The target is a MarR-family DNA-binding transcriptional regulator from Thermomonosporaceae: MGNFGIDDLKLYGPMEEWPVGRLFAAASRLAGPVVWRIVEKHGISPAGYFLLRLLIVEDGLRPGEVAKRLHVTPATVTSVVDTLERNGHVRREPSYRDRRGVMLRITDSGRELLAEKAEPIGRDLGRLYDVADPEDVEAVRRFLLRLIQRLENYPHDNDLHDDNDDDEEAEGDGA

The starting design is a 73-residue minibinder: SELSELYKAFFKGNDVLFDLWSQGGKGFTKEDLEELEEHLEDVIRRAKKLGKKKILMLASDQLEEVREKIKKL

This is the structural model for those sequences.
């Protein structure tokens, strides 16, 4: 997909005629910068916000696990954790069972920060997505639920071993 | 721990509020709101037991808002 410039929108005819899959893809790409701005407006980085939310559910994750879950680079996780730790919201703990491993834990200060930010951010994001007429809400819900279920059940790349040089095999599915 | 479970319950309530706000503004059922009401009442009881004043205040404001929405249905 790449670029959502004006030319991309015009190449496929008027947006009202686009199939649902293309509309979803376009909305997803357009939403990212807006969500980023909304979260930042409340004084917390988006990666920091979602990292804290993740640790609320699963405290004690390794940085690599966080990077995978949030779809960000390990360097991004390191930078965000450094900031959160400096501010007292997260701490790194060494693992006694794994000398090389560190675990990321949310502190009480981090829980309080997240509690303070979650509702106003949720209200702004809710308003952002509150665009369906009432009679359409159930249809949209069904579409999104079925799509999420299909995406969650999509086979993982069986060759995802971080193999170098072997990535040139013709898989044909991209990523 | 009881504190970890309190925060999990509080954030579950926030997720439900986000869902309701995102459903076209007015797509809430009364049952959805009553379920959220009961959940928030439980969060408030736990926050009071654990002395967590900030969570108590936030959940109480959320509960008042949910009750107002129920009245308008």
């Amino acid at each position: 997909m790449g670029n959502f410039g004006i030319d991309d929108l015009k190449l496929y005819g008027p947006m009202e005629e686009w199939p649902v899959g293309r509309l979803f893809a376009a909305a997803s790409r357009l939403a990212g910068p807006v969500v980023w701005r909304i979260v930042e407006k409340h004084g917390i980085s988006p990666a920091g916000y979602f990292l804290l939310r993740l640790l609320i559910v699963e405290d004690g994750l390794r940085p690599g696990e966080v990077a995978k879950r949030l779809h960000v680079t390990p360097a991004t996780v390191t930078s965000v954790v450094d900031t959160l730790e400096r501010n007292g919201h997260v701490r790194r703990e060494p693992s006694y069972r794994d000398r090389r491993g560190v675990m990321l834990r949310i502190t009480d200060s981090g829980r309080e920060l997240l509690a303070e930010k979650a509702e106003p951010i949720g209200r702004d994001l809710g308003r952002l997505y509150d665009v369906a007429d009432p009679e359409d809400v159930e249809a949209v819900r069904r579409f999104l639920l079925r799509l999420i279920q299909r995406l969650e059940n999509y086979p993982h790349d069986n060759d995802l071993h971080d193999d170098n040089d072997d990535d040139e095999e013709a898989e044909g599915d991209g990523a | 721990s009881e504190l970890s479970e309190l925060y999990k319950a509080f954030f579950k309530g926030n997720d439900v509020l986000f869902d309701l706000w995102s459903q076209g503004g007015k797509g809430f059922t009364k049952e959805d709101l009553e379920e959220l009401e009961e959940h928030l009442e439980d969060v408030i009881r736990r926050a009071k037991k654990l002395g967590k004043k900030k969570i108590l205040m936030l959940a109480s404001d959320q509960l008042e808002e949910v009750r107002e929405k129920i009245k308008k249905l």

The site is mostly helical. The target's Ile56, Leu114, Ala115, Ala118, Gly122, Leu125 and Gly126 form a largely nonpolar surface, bordered by charged residues such as Arg53, Arg111, Glu119 and Arg123. The binder's first helix lays Tyr7, Phe10, Phe11, Phe18 and Trp21 along the site and pairs Asp15 with target Arg53, while its third helix contributes Leu58, Gln62 and Glu65. However plausible they look, all structures and binding effects here are predictions, not measurements.

The first candidate, K54M, replaces a third-helix lysine that grazes target Glu116. It is predicted to bind far worse than the starting design, and no reliable pose emerges. Methionine has similar reach but no charge, so lost attraction to this acidic patch may be responsible.

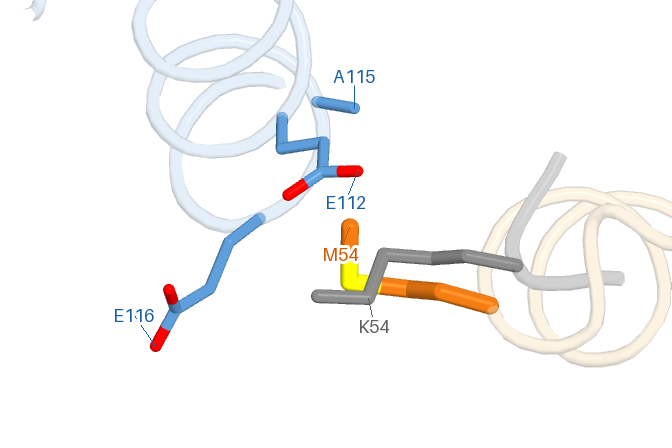
K54M near target Glu112, Ala115 and Glu116, with the old side chain gray, the new one orange and target residues blue. Each close-up shows one of several predicted models, with close polar atoms joined by dashes; some don't hold up in repeat predictions, and the text doesn't count them.

W21H changes the first-helix tryptophan that rests against target Glu119, Gly122 and Arg123. The substitution is expected to hurt. The histidine cannot be placed with confidence, but its smaller, more polar ring probably covers less of the helix surface left open by the target's glycine.

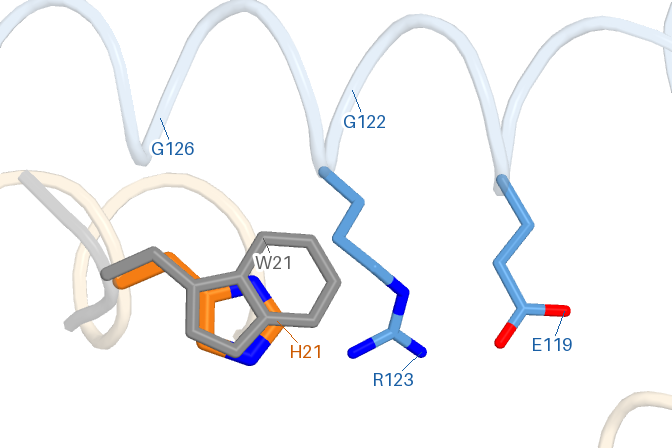
W21H beside target Glu119, Gly122, Arg123 and Gly126.

W21A cuts the same tryptophan back to a methyl group. This too is predicted to be harmful, and the pose is uncertain. Since alanine suits helices well, both results point to lost packing by the broad indole ring.

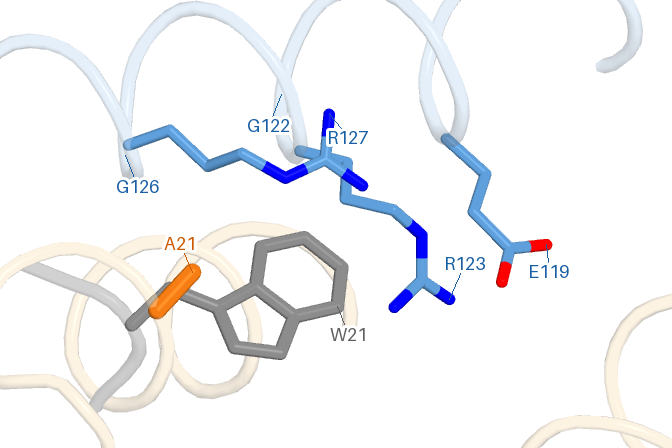
W21A with target Glu119, Gly122, Arg123, Gly126 and Arg127.

In F10R, arginine replaces a first-helix phenylalanine lying against target Ala115. The modelled interface deteriorates sharply, leaving no dependable arrangement to inspect. A charged group is likely costly to bury against alanine's methyl.

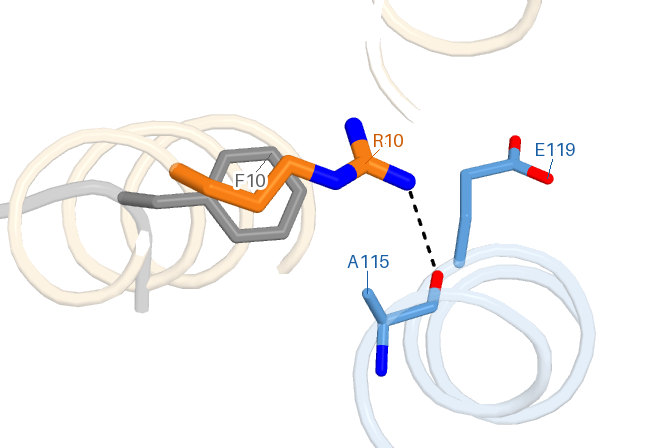
F10R opposite target Ala115 and Glu119.

S22P alters a serine near the end of the first helix, in marginal contact with target Gly126, Tyr129 and Asp130. It is predicted to be harmless but no improvement, and is not kept. Proline settles against target Gly126, Arg127 and Asp130, while binder Phe18 loses target Leu125 and Tyr129, and binder Trp21 loses target Gly122. Gains and losses seem to cancel.

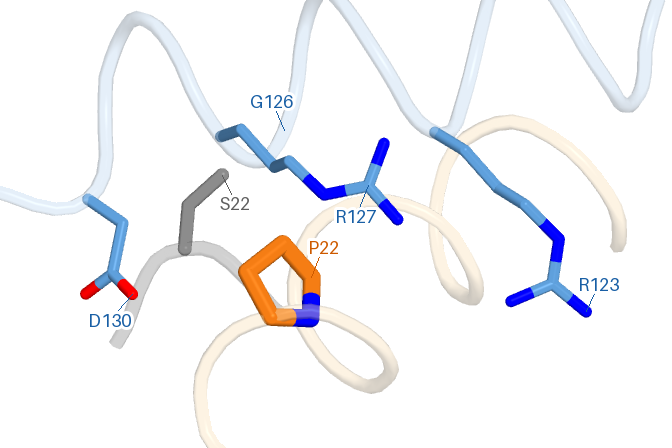
S22P near target Gly126, Arg127 and Asp130, with the old binder laid onto the new pose.

Y7H exchanges the first-helix tyrosine that leans on target Arg111. This candidate is predicted to bind much worse, and its placement is unresolved. Tyrosine offers arginine a wide aromatic face, which histidine may be too small to match.

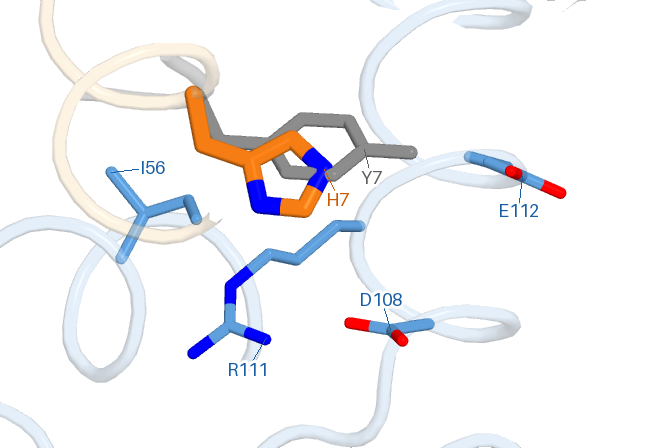
Y7H among target Ile56, Asp108, Arg111 and Glu112.

K52R changes a binder loop lysine that just reaches target Glu112. Predicted binding is essentially unchanged, so lysine stays. Arginine does form a salt bridge with Glu112, but such pairs often add little at an interface's edge, where water competes for both charges.

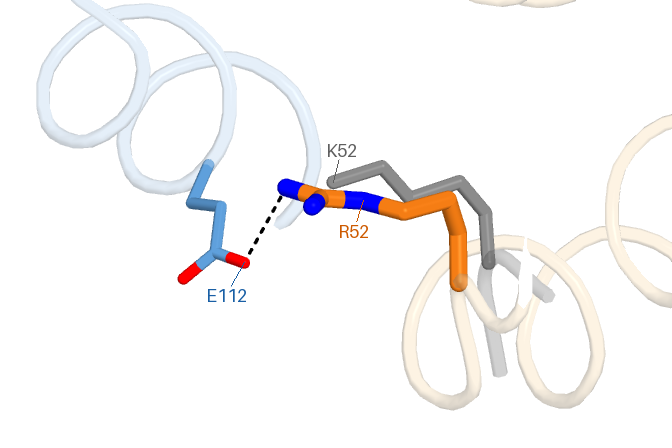
K52R next to target Glu112.

F11Y adds a hydroxyl to the first-helix ring nestled among target Ile56, Leu114, Ala115 and Ala118. The addition is expected to hurt badly. No trustworthy pose shows why, though this nonpolar pocket may offer a hydroxyl neither room nor a hydrogen-bond partner.

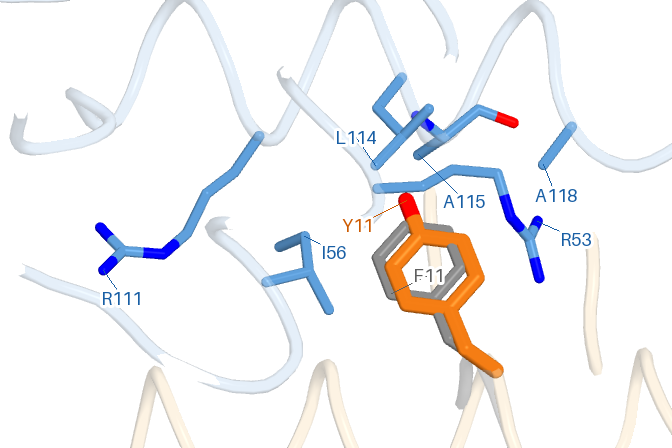
F11Y amid target Arg53, Ile56, Leu114, Ala115 and Ala118.

Y7E puts a negative charge in place of the tyrosine lying on target Arg111. It is predicted to be very harmful, with no well-defined complex. Glutamate could in principle pair with arginine, but opposite charge apparently cannot replace the ring's packing.

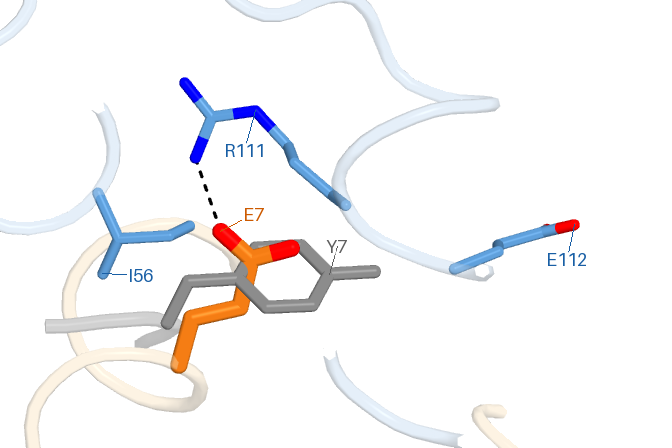
Y7E facing target Ile56, Arg111 and Glu112.

Y7S swaps that tyrosine for serine, keeping a hydroxyl but no ring. The candidate is predicted to bind worse, and its contacts are uncertain. With histidine, glutamate and serine all falling short, the large aromatic side chain is probably what counts beside target Arg111.

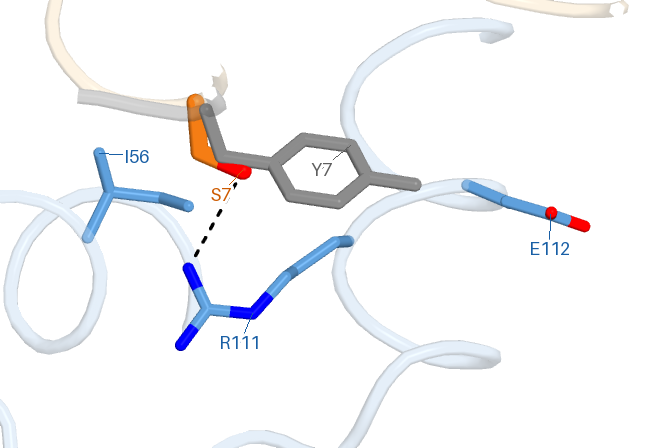
Y7S alongside target Ile56, Arg111 and Glu112.

L3N changes a leucine at the start of the first helix that brushes target Asp108. It is expected neither to help nor to hurt, and the starting design remains the running best. Asparagine makes the same glancing contact, suggesting that little depends on this side chain.

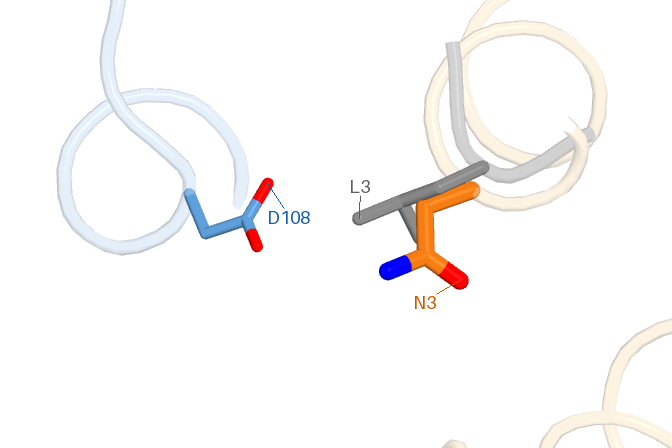
L3N close to target Asp108.

Q23R replaces the glutamine at the end of the first helix, which lightly touches target Arg141. The modelled interface improves greatly, and this candidate becomes the running best. The local contacts do not explain it, since the new arginine sits near Arg141, a like charge. Elsewhere, binder Lys54 gains a salt bridge with target Glu116, so a shift in how the binder sits may contribute.

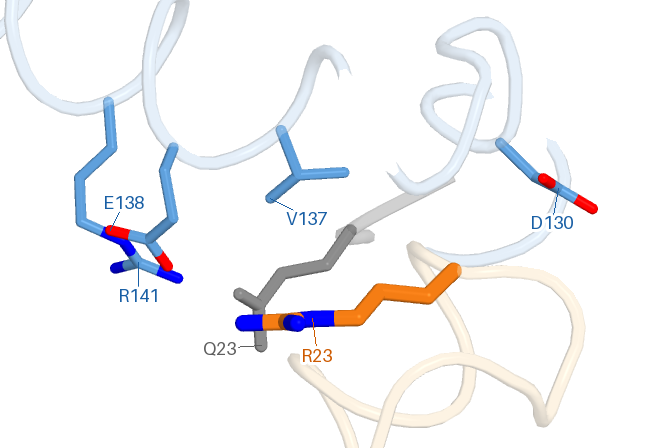
Q23R with target Asp130, Val137, Glu138 and Arg141.

R23H turns that arginine near target Arg141 into histidine. Compared with the running best, it is predicted to bind far worse. Histidine meets target Val137, but the backbone of binder Gly24 loses a hydrogen bond to target Asp130. Arginine may position the adjoining binder loop better than histidine or glutamine does.

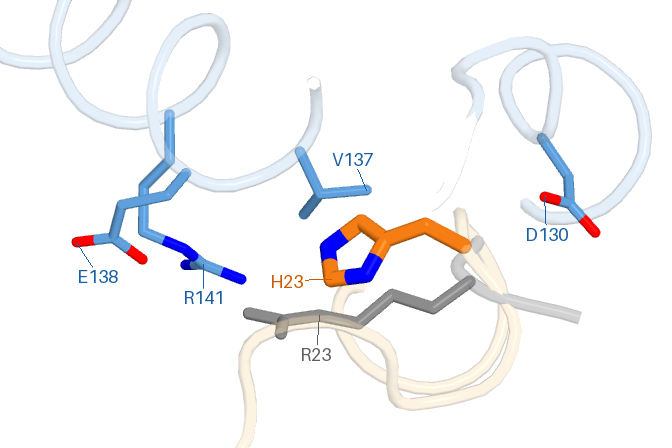
R23H near target Asp130, Val137, Glu138 and Arg141.

K8V, made with Q23R in place, changes a first-helix lysine that skims target Ile56 and Val57. The modelled interface deteriorates severely. Valine packs against Ile56, so the contacts give no clear cause. Its branched shape is unfavorable in helices, which could outweigh the added packing.

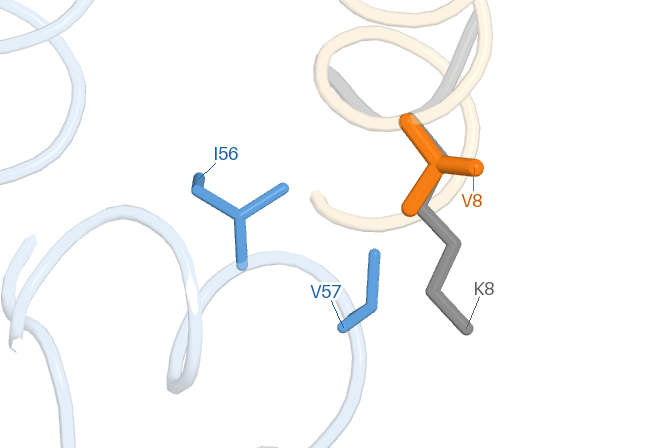
K8V beside target Ile56 and Val57.

F11H puts histidine in place of the phenylalanine held by target Ile56, Leu114, Ala115 and Ala118. It is predicted to be strongly harmful. Histidine keeps these contacts except Ala118, and binder Gln62 loses its hydrogen bond to target Glu119. Binder Tyr7 and Arg23 gain packing on target Glu112 and Val137, respectively, but that seemingly cannot offset a polar ring in a hydrophobic pocket.

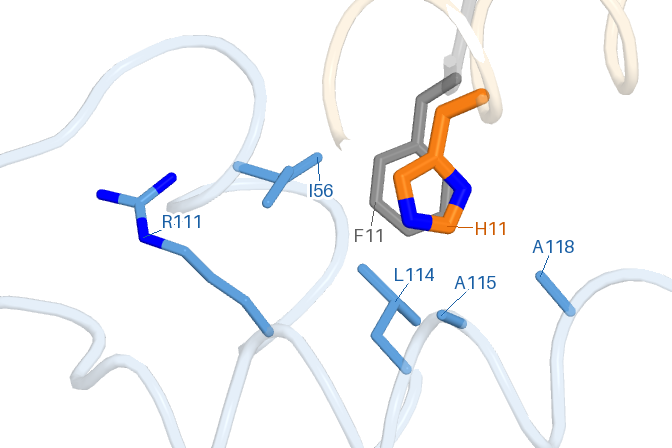
F11H among target Ile56, Arg111, Leu114, Ala115 and Ala118.

N14Y enlarges an asparagine in the middle of the first helix that scarcely reaches target Ala118. The substitution is expected to help, making Q23R/N14Y the running best. Tyrosine lies against target Arg53, Ala118 and Gly122 and hydrogen-bonds to the backbone of Ala118 and Gly122, while binder Phe11 gains contact with Arg53. The small target residues probably leave space for the ring and expose backbone to its hydroxyl.

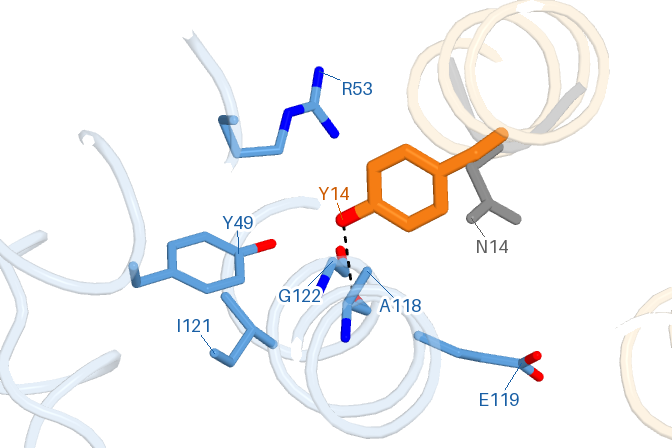
N14Y surrounded by target Tyr49, Arg53, Ala118, Glu119, Ile121 and Gly122.

F10Y adds a hydroxyl to the phenylalanine resting on target Ala115. It is predicted to be helpful and joins Q23R/N14Y in the running best. Tyrosine itself only grazes target Ala115 and Glu119, but binder Leu58 now packs against Glu119, and binder Glu65 no longer sits close to that like charge. The benefit may therefore be indirect. Unlike arginine at this position, tyrosine adds polarity while keeping an uncharged ring.

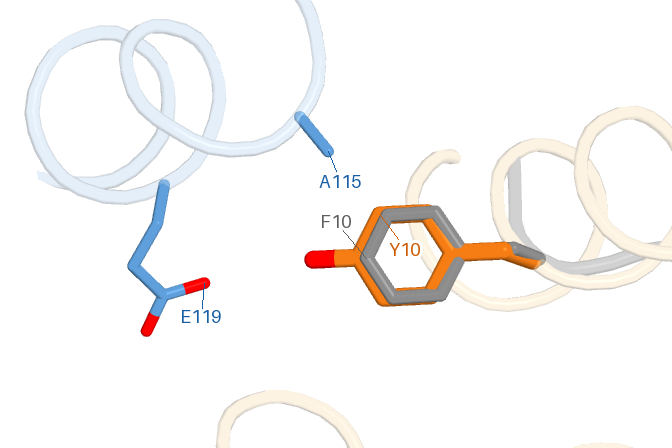
F10Y opposite target Ala115 and Glu119.

F11K substitutes lysine for the phenylalanine that now contacts target Arg53 as well as Ile56, Leu114, Ala115 and Ala118. The candidate is predicted to bind far worse and yields no convincing pose. Lysine would bring a positive charge into a nonpolar pocket beside Arg53, which fits the apparent intolerance of polar groups seen with tyrosine and histidine.

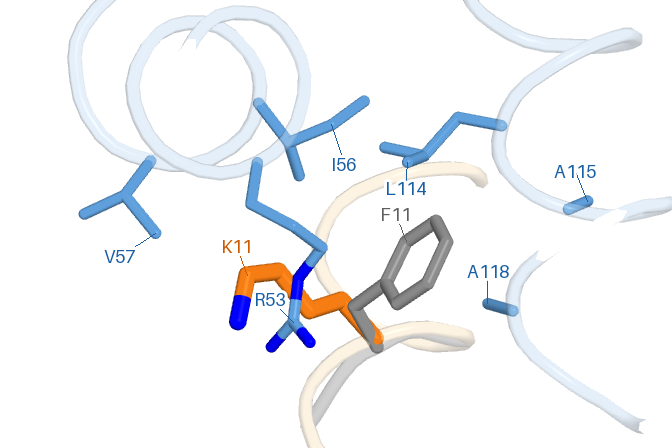
F11K laid onto the earlier design's pose, near target Arg53, Ile56, Leu114, Ala115 and Ala118.

The best design overall carries F10Y/N14Y/Q23R, has a confidently modelled interface and is predicted to bind far better than the start: SELSELYKAYFKGYDVLFDLWSRGGKGFTKEDLEELEEHLEDVIRRAKKLGKKKILMLASDQLEEVREKIKKL

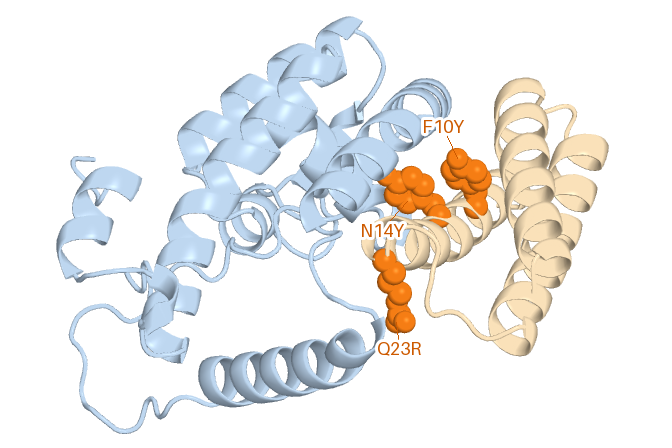
The whole final complex, with the target pale blue, the binder pale orange and the side chains of F10Y/N14Y/Q23R as orange spheres.

Against this target, the predictions favor a binder helix with an aromatic face, each ring matched to its surroundings. Binder position 11 prefers phenylalanine in the pocket around target Ile56 and Leu114. Binder Tyr7 suits target Arg111, and binder Trp21 covers target Gly122 and Arg123. Tyrosine is favored at binder position 14, where it reaches the target's backbone, and at position 10, beside target Glu119. Binder Phe18 extends this face to target Leu125 and Tyr129, though no candidate tests it.

Around that face, the predictions favor lysine at binder position 54, near target Glu116, and, for less clear reasons, arginine at 23 and lysine over valine at 8. The final model also pairs binder Asp15, Asp19 and Glu65 with target Arg53, Arg141 and Arg123, respectively, and hydrogen-bonds binder Gln62 and the Gly24 backbone to target Glu119 and Asp130. The predictions argue against smaller side chains at binder positions 7 and 21, polar groups at 11 and arginine at 10, and show little to gain from the substitutions tried at 3, 22 and 52.